# Fitting a nanobody to a helix-turn-helix regulator

How can a binder cover exposed nonpolar groups while accommodating the charges beside them? This site on a Methylobacterium helix-turn-helix transcriptional regulator poses that problem, mixing leucine and valine with arginine and glutamate across helices, strands and loops.

Target: MDIELAARQLEALGNPTRLKVYRALAGAGREGLPVGELQRRVGIPASTLSHHLRRLIETGLAVQERQATTLLSRAVQPAMRSLVAFLAEGCGVD

Starting nanobody (VHH): QVQLQESGGGLVQAGESLRLSCAASGGTLSNNYMGWFRQAPGKEREFVASINPLGVPYYAMDFVKGRFTISRDNSKNTLYLQMNSLKPEDTAVYYCAAIEGLIITRRPENVDYWGQGTQVTVSS

The predicted pose of the binder on its target:
Amino acid sequence: MDIELAARQLEALGNPTRLKVYRALAGAGREGLPVGELQRRVGIPASTLSHHLRRLIETGLAVQERQATTLLSRAVQPAMRSLVAFLAEGCGVD
Amino acid sequence: QVQLQESGGGLVQAGESLRLSCAASGGTLSNNYMGWFRQAPGKEREFVASINPLGVPYYAMDFVKGRFTISRDNSKNTLYLQMNSLKPEDTAVYYCAAIEGLIITRRPENVDYWGQGTQVTVSS
Repeated sequence: MDIELAARQLEALGNPTRLKVYRALAGAGREGLPVGELQRRVGIPASTLSHHLRRLIETGLAVQERQATTLLSRAVQPAMRSLVAFLAEGCGVD
Repeated sequence: QVQLQESGGGLVQAGESLRLSCAASGGTLSNNYMGWFRQAPGKEREFVASINPLGVPYYAMDFVKGRFTISRDNSKNTLYLQMNSLKPEDTAVYYCAAIEGLIITRRPENVDYWGQGTQVTVSS
């Protein structure tokens, strides 16, 4: 894992609202969520959600995919696992 | 106008590896999602993997996990697909793709730029 990428991903997660957005997507699993359902779960205005979601997408922690007429947003779970493993390197021993 | 050119295809035995390349010309794709699709004889073109401008990959769920690695070199305007442990069912024409914006797609009709394709044949 590249330290520059890890730093950008950590910066993106360093916001309480954006962390809530990420966690809502992660909790929804592989199917992801339409933006309206994500908005309902996080409880923030649409423009605020769009801003936070874009920050997650730009770092690769989330993706948006068009399926027919619906835009679905997902957490990219492998990217999060790679980030966590990078941070935990050398930390799990006493 | 951006043009995509694949290379690196060929005939290999099952269990072997291939590395595909896709060179872009006529513009830069450093800010685009790029990806690979494939089309087996008699089948629809299907999504394999995409990669964002920062190099974070997104793979088709089940059939390529762990065997294929997508990467990009923005300084060379080039996309790669490393294919390991190849199987006969991986036999297909592999297409490079690029998408404008930040919304990925697994649907061929929503891809903005296509390459001409490179044949990969895996014999048992």

All structures and binding outcomes here are computer predictions, not measurements. Each mutant of the binder is compared with the parent sequence, the best design up to that point. Numbering is sequential along each chain and follows no antibody scheme.

## CDR2 and the periphery

Q: Binder Ile99, in CDR3, makes no lasting target contact. What does I99F do?

A: The predicted effect is positive, and I99F joins the parent sequence. Phe99 also lacks a steady contact, so any benefit is presumably indirect.

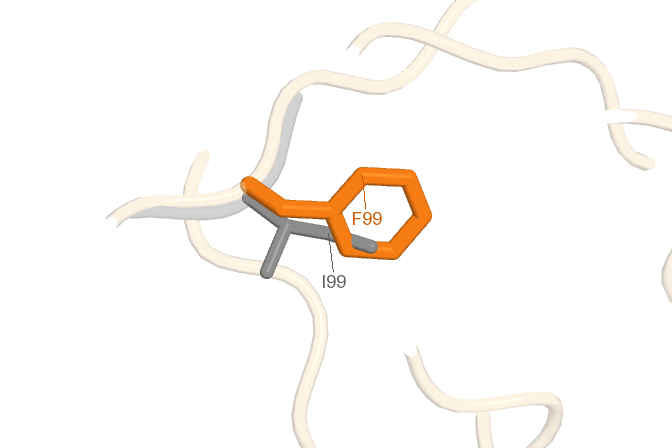
I99F has no target residue near enough to draw; close-ups show old side chains in gray, new ones in orange and target residues in blue. In every panel, a dashed line is a polar contact in that particular model; the text counts only contacts that most of the models share.

Q: Binder Asn52, in CDR2, hydrogen-bonds to the backbone of target Glu58. How does N52D fare?

A: Its predicted effect is strongly negative, and no reliable complex emerges. Aspartate cannot donate that bond, and its charge probably repels the glutamate.

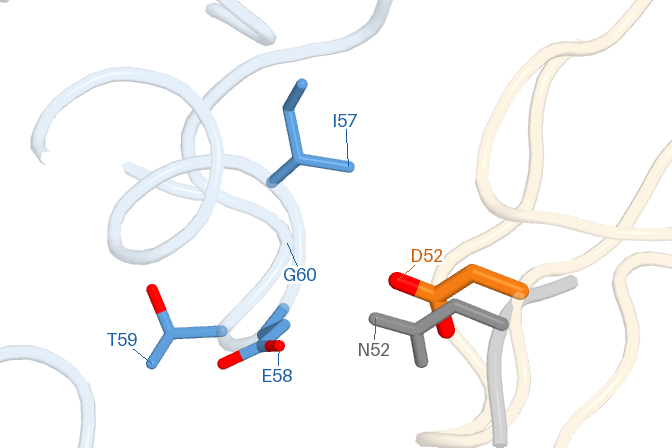
N52D beside target Ile57, Glu58, Thr59 and Gly60.

Q: Binder Thr28, in CDR1, has no steady target partner. What follows from T28S?

A: The predicted effect is neutral, so the parent sequence stays. Ser28 likewise makes no lasting contact, although binder Tyr33 gains a hydrogen bond to the target's Ile57 backbone.

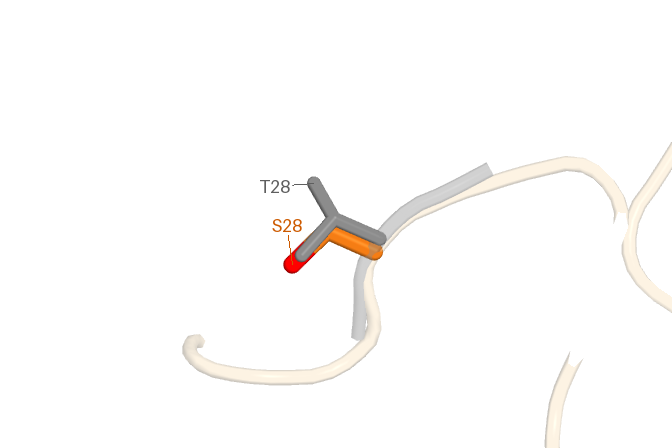
T28S, with no target residue within drawing range.

Q: Binder Tyr58, in CDR2, rests against target Val63 and Val76 and hydrogen-bonds to Arg74. What about Y58R?

A: The predicted effect is strongly negative, with no dependable placement. Arginine probably covers the valines poorly and brings a like charge toward target Arg74.

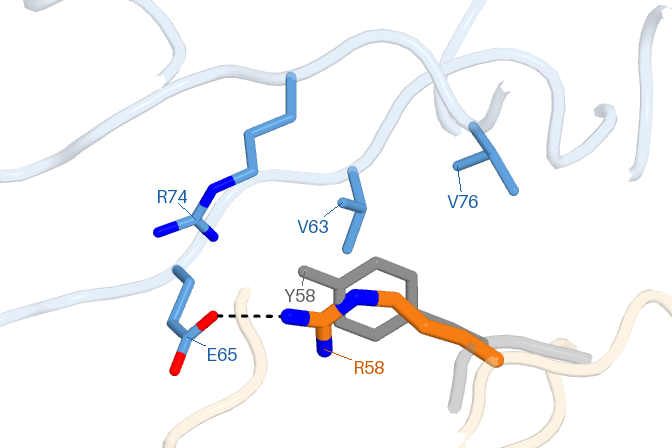
Y58R with target Val63, Glu65, Arg74 and Val76.

## The helical face and the strand edge

Q: Binder Leu54, in CDR2, meets target Leu5 and Arg8. Binder Ile104, in CDR3, covers target Val63 and Glu65 while its backbone hydrogen-bonds with those of Gln64 and Arg66. What does L54F+I104V do?

A: The predicted effect is negative. Phe54 moves to target Glu58, while Val104 keeps the backbone pairing but loses Glu65. Contacts with target Val76 and Arg30 also disappear. Either mutation could be responsible.

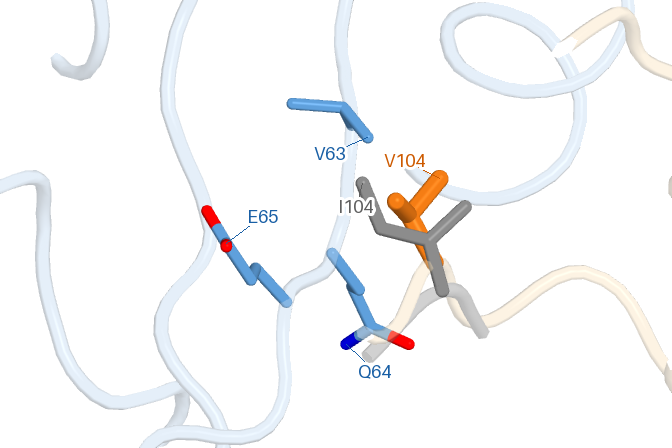
I104V against target Val63, Gln64 and Glu65.

Q: Binder Pro57 (CDR2) grazes target Val76, and binder Thr105 (CDR3) grazes target Arg66. How does P57R+T105K compare?

A: This pair has a strongly negative predicted effect and yields no trustworthy complex. Added positive charge near target arginines, or the loss of proline's stiffness, may be the cause.

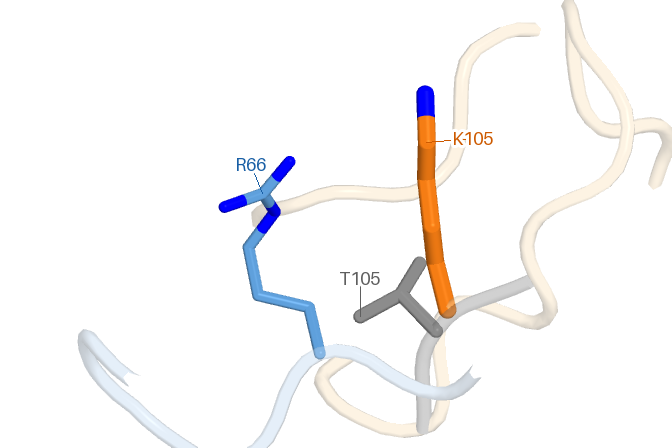
T105K near target Arg66.

Q: Binder Val56, in CDR2, lies against target Leu5 and Gly60. What comes of V56E?

A: The predicted effect is negative. Glu56 keeps both partners, adds target Ala79 and hydrogen-bonds to Gln9. Partly burying a charge may cost more than these contacts repay.

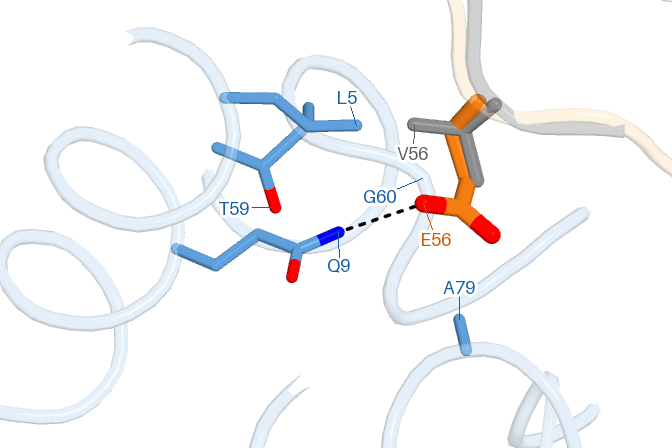
V56E among target Leu5, Gln9, Gly60 and Ala79.

Q: What happens when N52H replaces the binder asparagine bonded to the target's Glu58 backbone?

A: The predicted effect is about neutral, and Asn52 stays. His52 bonds to the backbones of target Ile57 and Glu58 and touches Thr59 and Gly60. Unlike aspartate, histidine can donate a hydrogen bond, which may explain the tolerance.

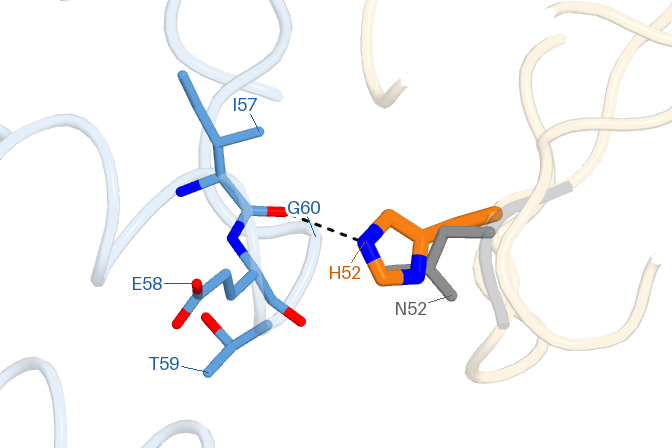
N52H beside target Ile57, Glu58, Thr59 and Gly60.

Q: Binder Leu54 contacts target Leu5 and Arg8, and binder Tyr58 contacts target Val63, Val76 and Arg74. What does L54Y+Y58T do?

A: Together they have a negative predicted effect. Tyr54 shifts to target Glu58, Thr58 only brushes Val76, and binder Asn52 loses its hydrogen bond. Poorer nonpolar packing at either position could explain it.

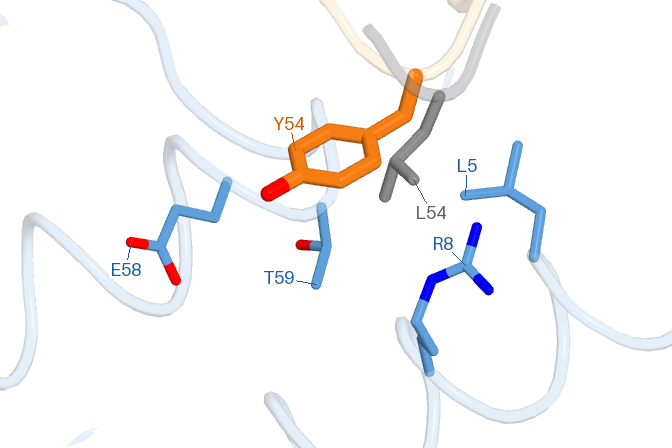
L54Y with target Leu5, Arg8, Glu58 and Thr59.

Q: Binder Tyr33, in CDR1, just reaches target Ile57, while binder Val56 sits on target Leu5 and Gly60. How does Y33W+V56L fare?

A: The predicted effect is strongly negative, and the binder cannot be placed with confidence. Both side chains grow, so crowding at either is plausible.

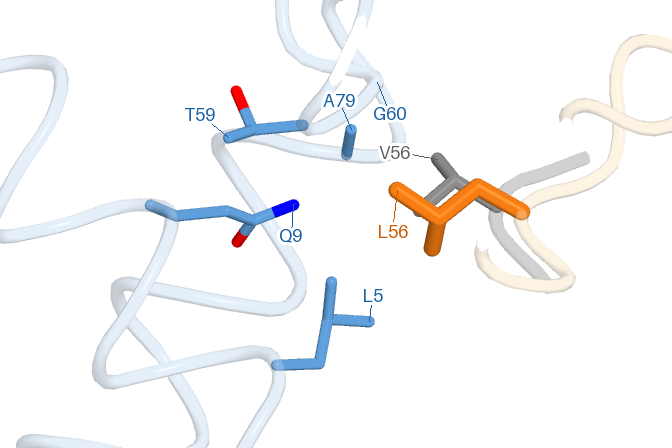
V56L among target Leu5, Gln9, Gly60 and Ala79.

Q: Binder Thr105 lightly touches target Arg66. What follows from T105L?

A: This mutant's predicted effect is negative. Leu105 meets target Val63 and pairs with the Gln64 backbone, but binder Ile104 loses both backbone bonds and binder Ile103 leaves target Leu71. The leucine seems to pull CDR3 out of register with the strand.

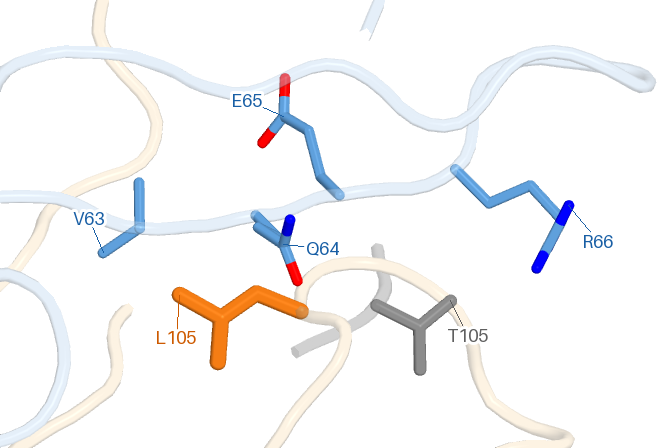
T105L along target Val63, Gln64, Glu65 and Arg66.

Q: Binder Leu54 spans target Leu5 and Arg8. What does L54V do?

A: The predicted effect is negative. Val54 touches target Leu5 and Thr59 but not Arg8. Binder Asn52 loses its hydrogen bond, and framework Met61 leaves target Arg30. Valine is probably too short.

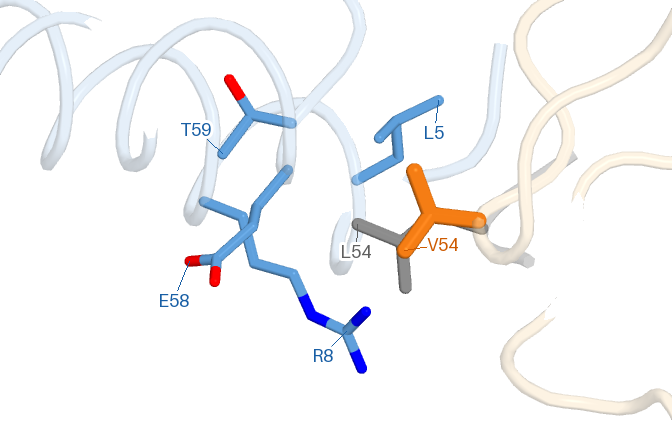
L54V with target Leu5, Arg8, Glu58 and Thr59.

Q: Binder Arg107, in CDR3, leans on target Ala68, and binder Leu54 on target Leu5 and Arg8. What about L54F+R107S?

A: The pair's predicted effect is negative. Phe54 keeps target Arg8 but trades Leu5 for Glu58, and Ser107 has no steady partner. Either loss could matter.

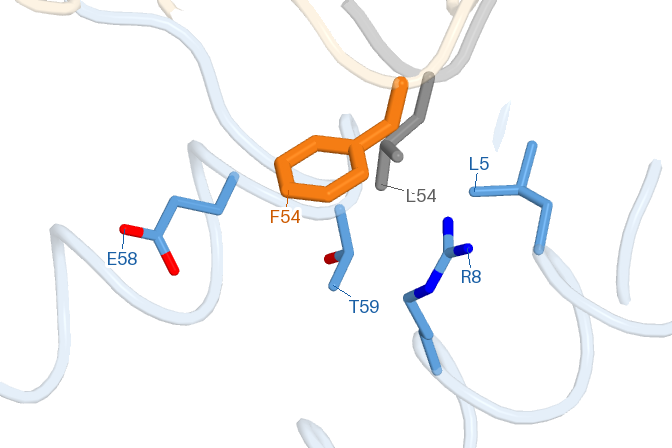
L54F with target Leu5, Arg8, Glu58 and Thr59.

## The contact loops and their surroundings

Q: Binder Asp112, late in CDR3, has no lasting target contact. How does D112M compare?

A: The predicted effect is positive, and the mutation is carried forward. Met112 has no steady contact either. Binder Tyr33 now meets target Val63, and binder Leu102 moves from target Arg54 to Glu58, suggesting that the loops settle differently.

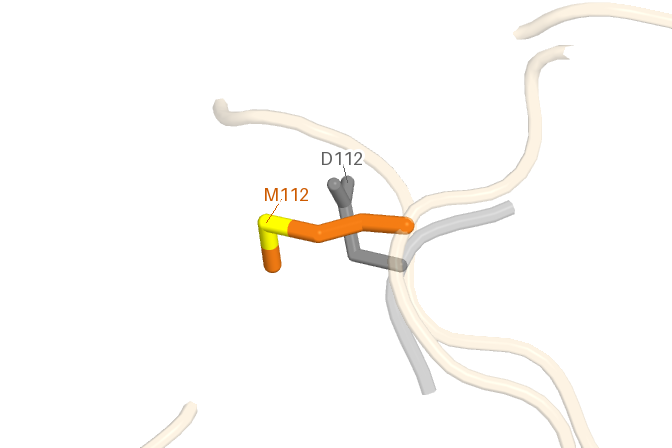
D112M, with no target residue near enough to show.

Q: Binder Leu54 still covers target Leu5 and Arg8, and binder Tyr58 covers target Val63 and Val76. What comes of L54V+Y58K?

A: The predicted effect is strongly negative, leaving no credible complex. L54V alone does less harm in an earlier parent sequence, so lysine probably adds to the damage, echoing Y58R.

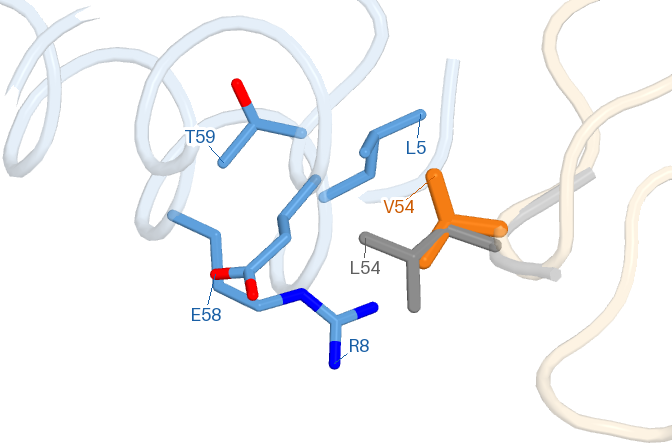
L54V near target Leu5, Arg8, Glu58 and Thr59.

Q: Binder Ile103, in CDR3, touches target Leu71, and binder Leu54 touches target Leu5 and Arg8. What does L54T+I103L do?

A: This mutant has a strongly negative predicted effect. Leu103 reaches target Gln64, Glu65, Arg66 and Leu71, whereas Thr54 only skims Leu5, Arg8 and Glu58. Lost helix packing is a likely cause, though neither mutation is tested alone.

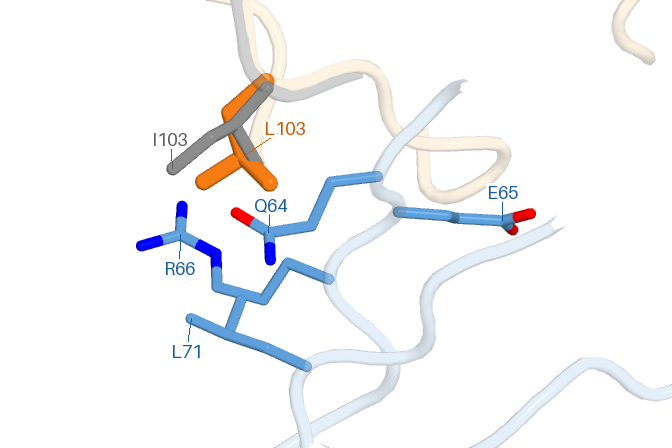
I103L beside target Gln64, Glu65, Arg66 and Leu71.

Q: What happens when L54S replaces the binder leucine lying on target Leu5 and Arg8?

A: The predicted effect is negative. Ser54 hydrogen-bonds to the target's Glu58 backbone, which apparently cannot make up for the lost nonpolar contact.

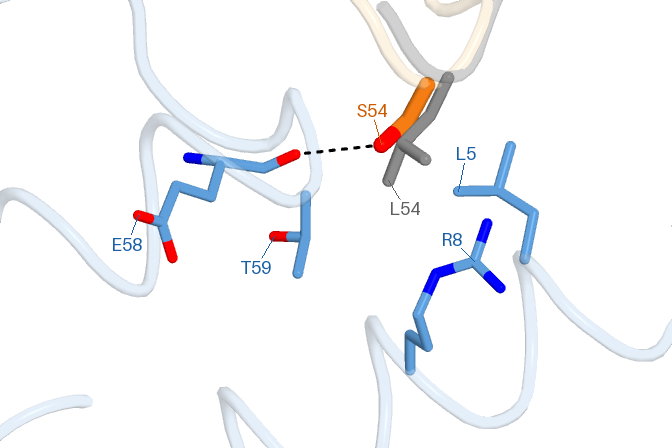
L54S with target Leu5, Arg8, Glu58 and Thr59.

Q: Binder Tyr33 rests on target Val63, while binder Pro108, in CDR3, has no steady partner. How does Y33L+P108G fare?

A: The predicted effect is positive, and both mutations are kept. Neither new residue holds a target contact, so the contacts do not explain the gain, and neither mutation can be credited alone.

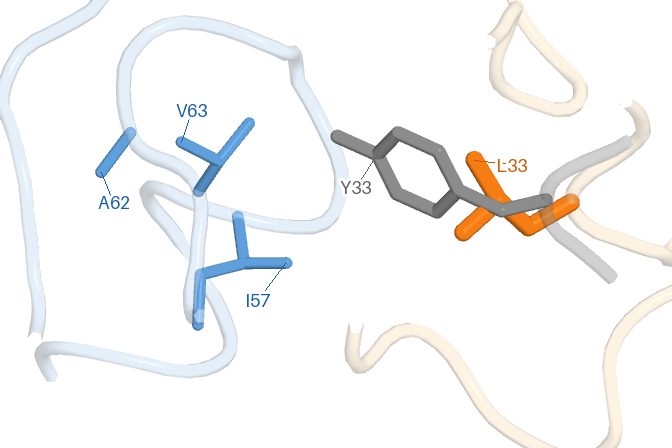
Y33L near target Ile57, Ala62 and Val63.

## The whole interface

The best design is I99F+D112M+Y33L+P108G. Its predicted binding is far better than the starting nanobody's, and its interface is modelled with confidence.

Final sequence: QVQLQESGGGLVQAGESLRLSCAASGGTLSNNLMGWFRQAPGKEREFVASINPLGVPYYAMDFVKGRFTISRDNSKNTLYLQMNSLKPEDTAVYYCAAFEGLIITRRGENVMYWGQGTQVTVSS

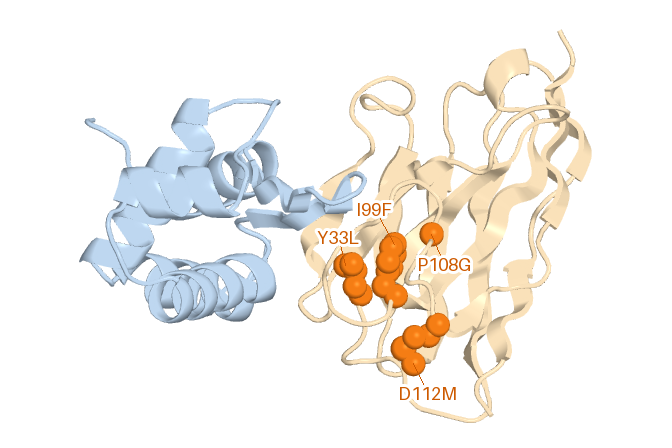
The final complex, with the target pale blue, the binder pale orange and side chains that differ from the start as orange spheres.

In the binder's CDR2, the predictions favor a hydrogen-bond donor at 52 for the target's Glu58 backbone, leucine at 54 for Leu5 and Arg8, a compact nonpolar valine at 56 for Leu5 and Gly60, and tyrosine's ring at 58 for Val63 and Val76.

In CDR3, they favor keeping Ile104 paired with the backbone of target Gln64 and Arg66. The final model also places the binder's nonpolar Leu102 and Ile103 on target Ile57 and Leu71, respectively. Binder Arg106 forms a salt bridge with target Glu65 despite the nearby target Arg74, and framework Met61 meets target Arg30.

The predictions disfavor negative charge at binder positions 52 and 56, positive charge at 58, replacing Leu54, and shifting the strand pairing. They favor preserving the contact residues and varying the positions around them.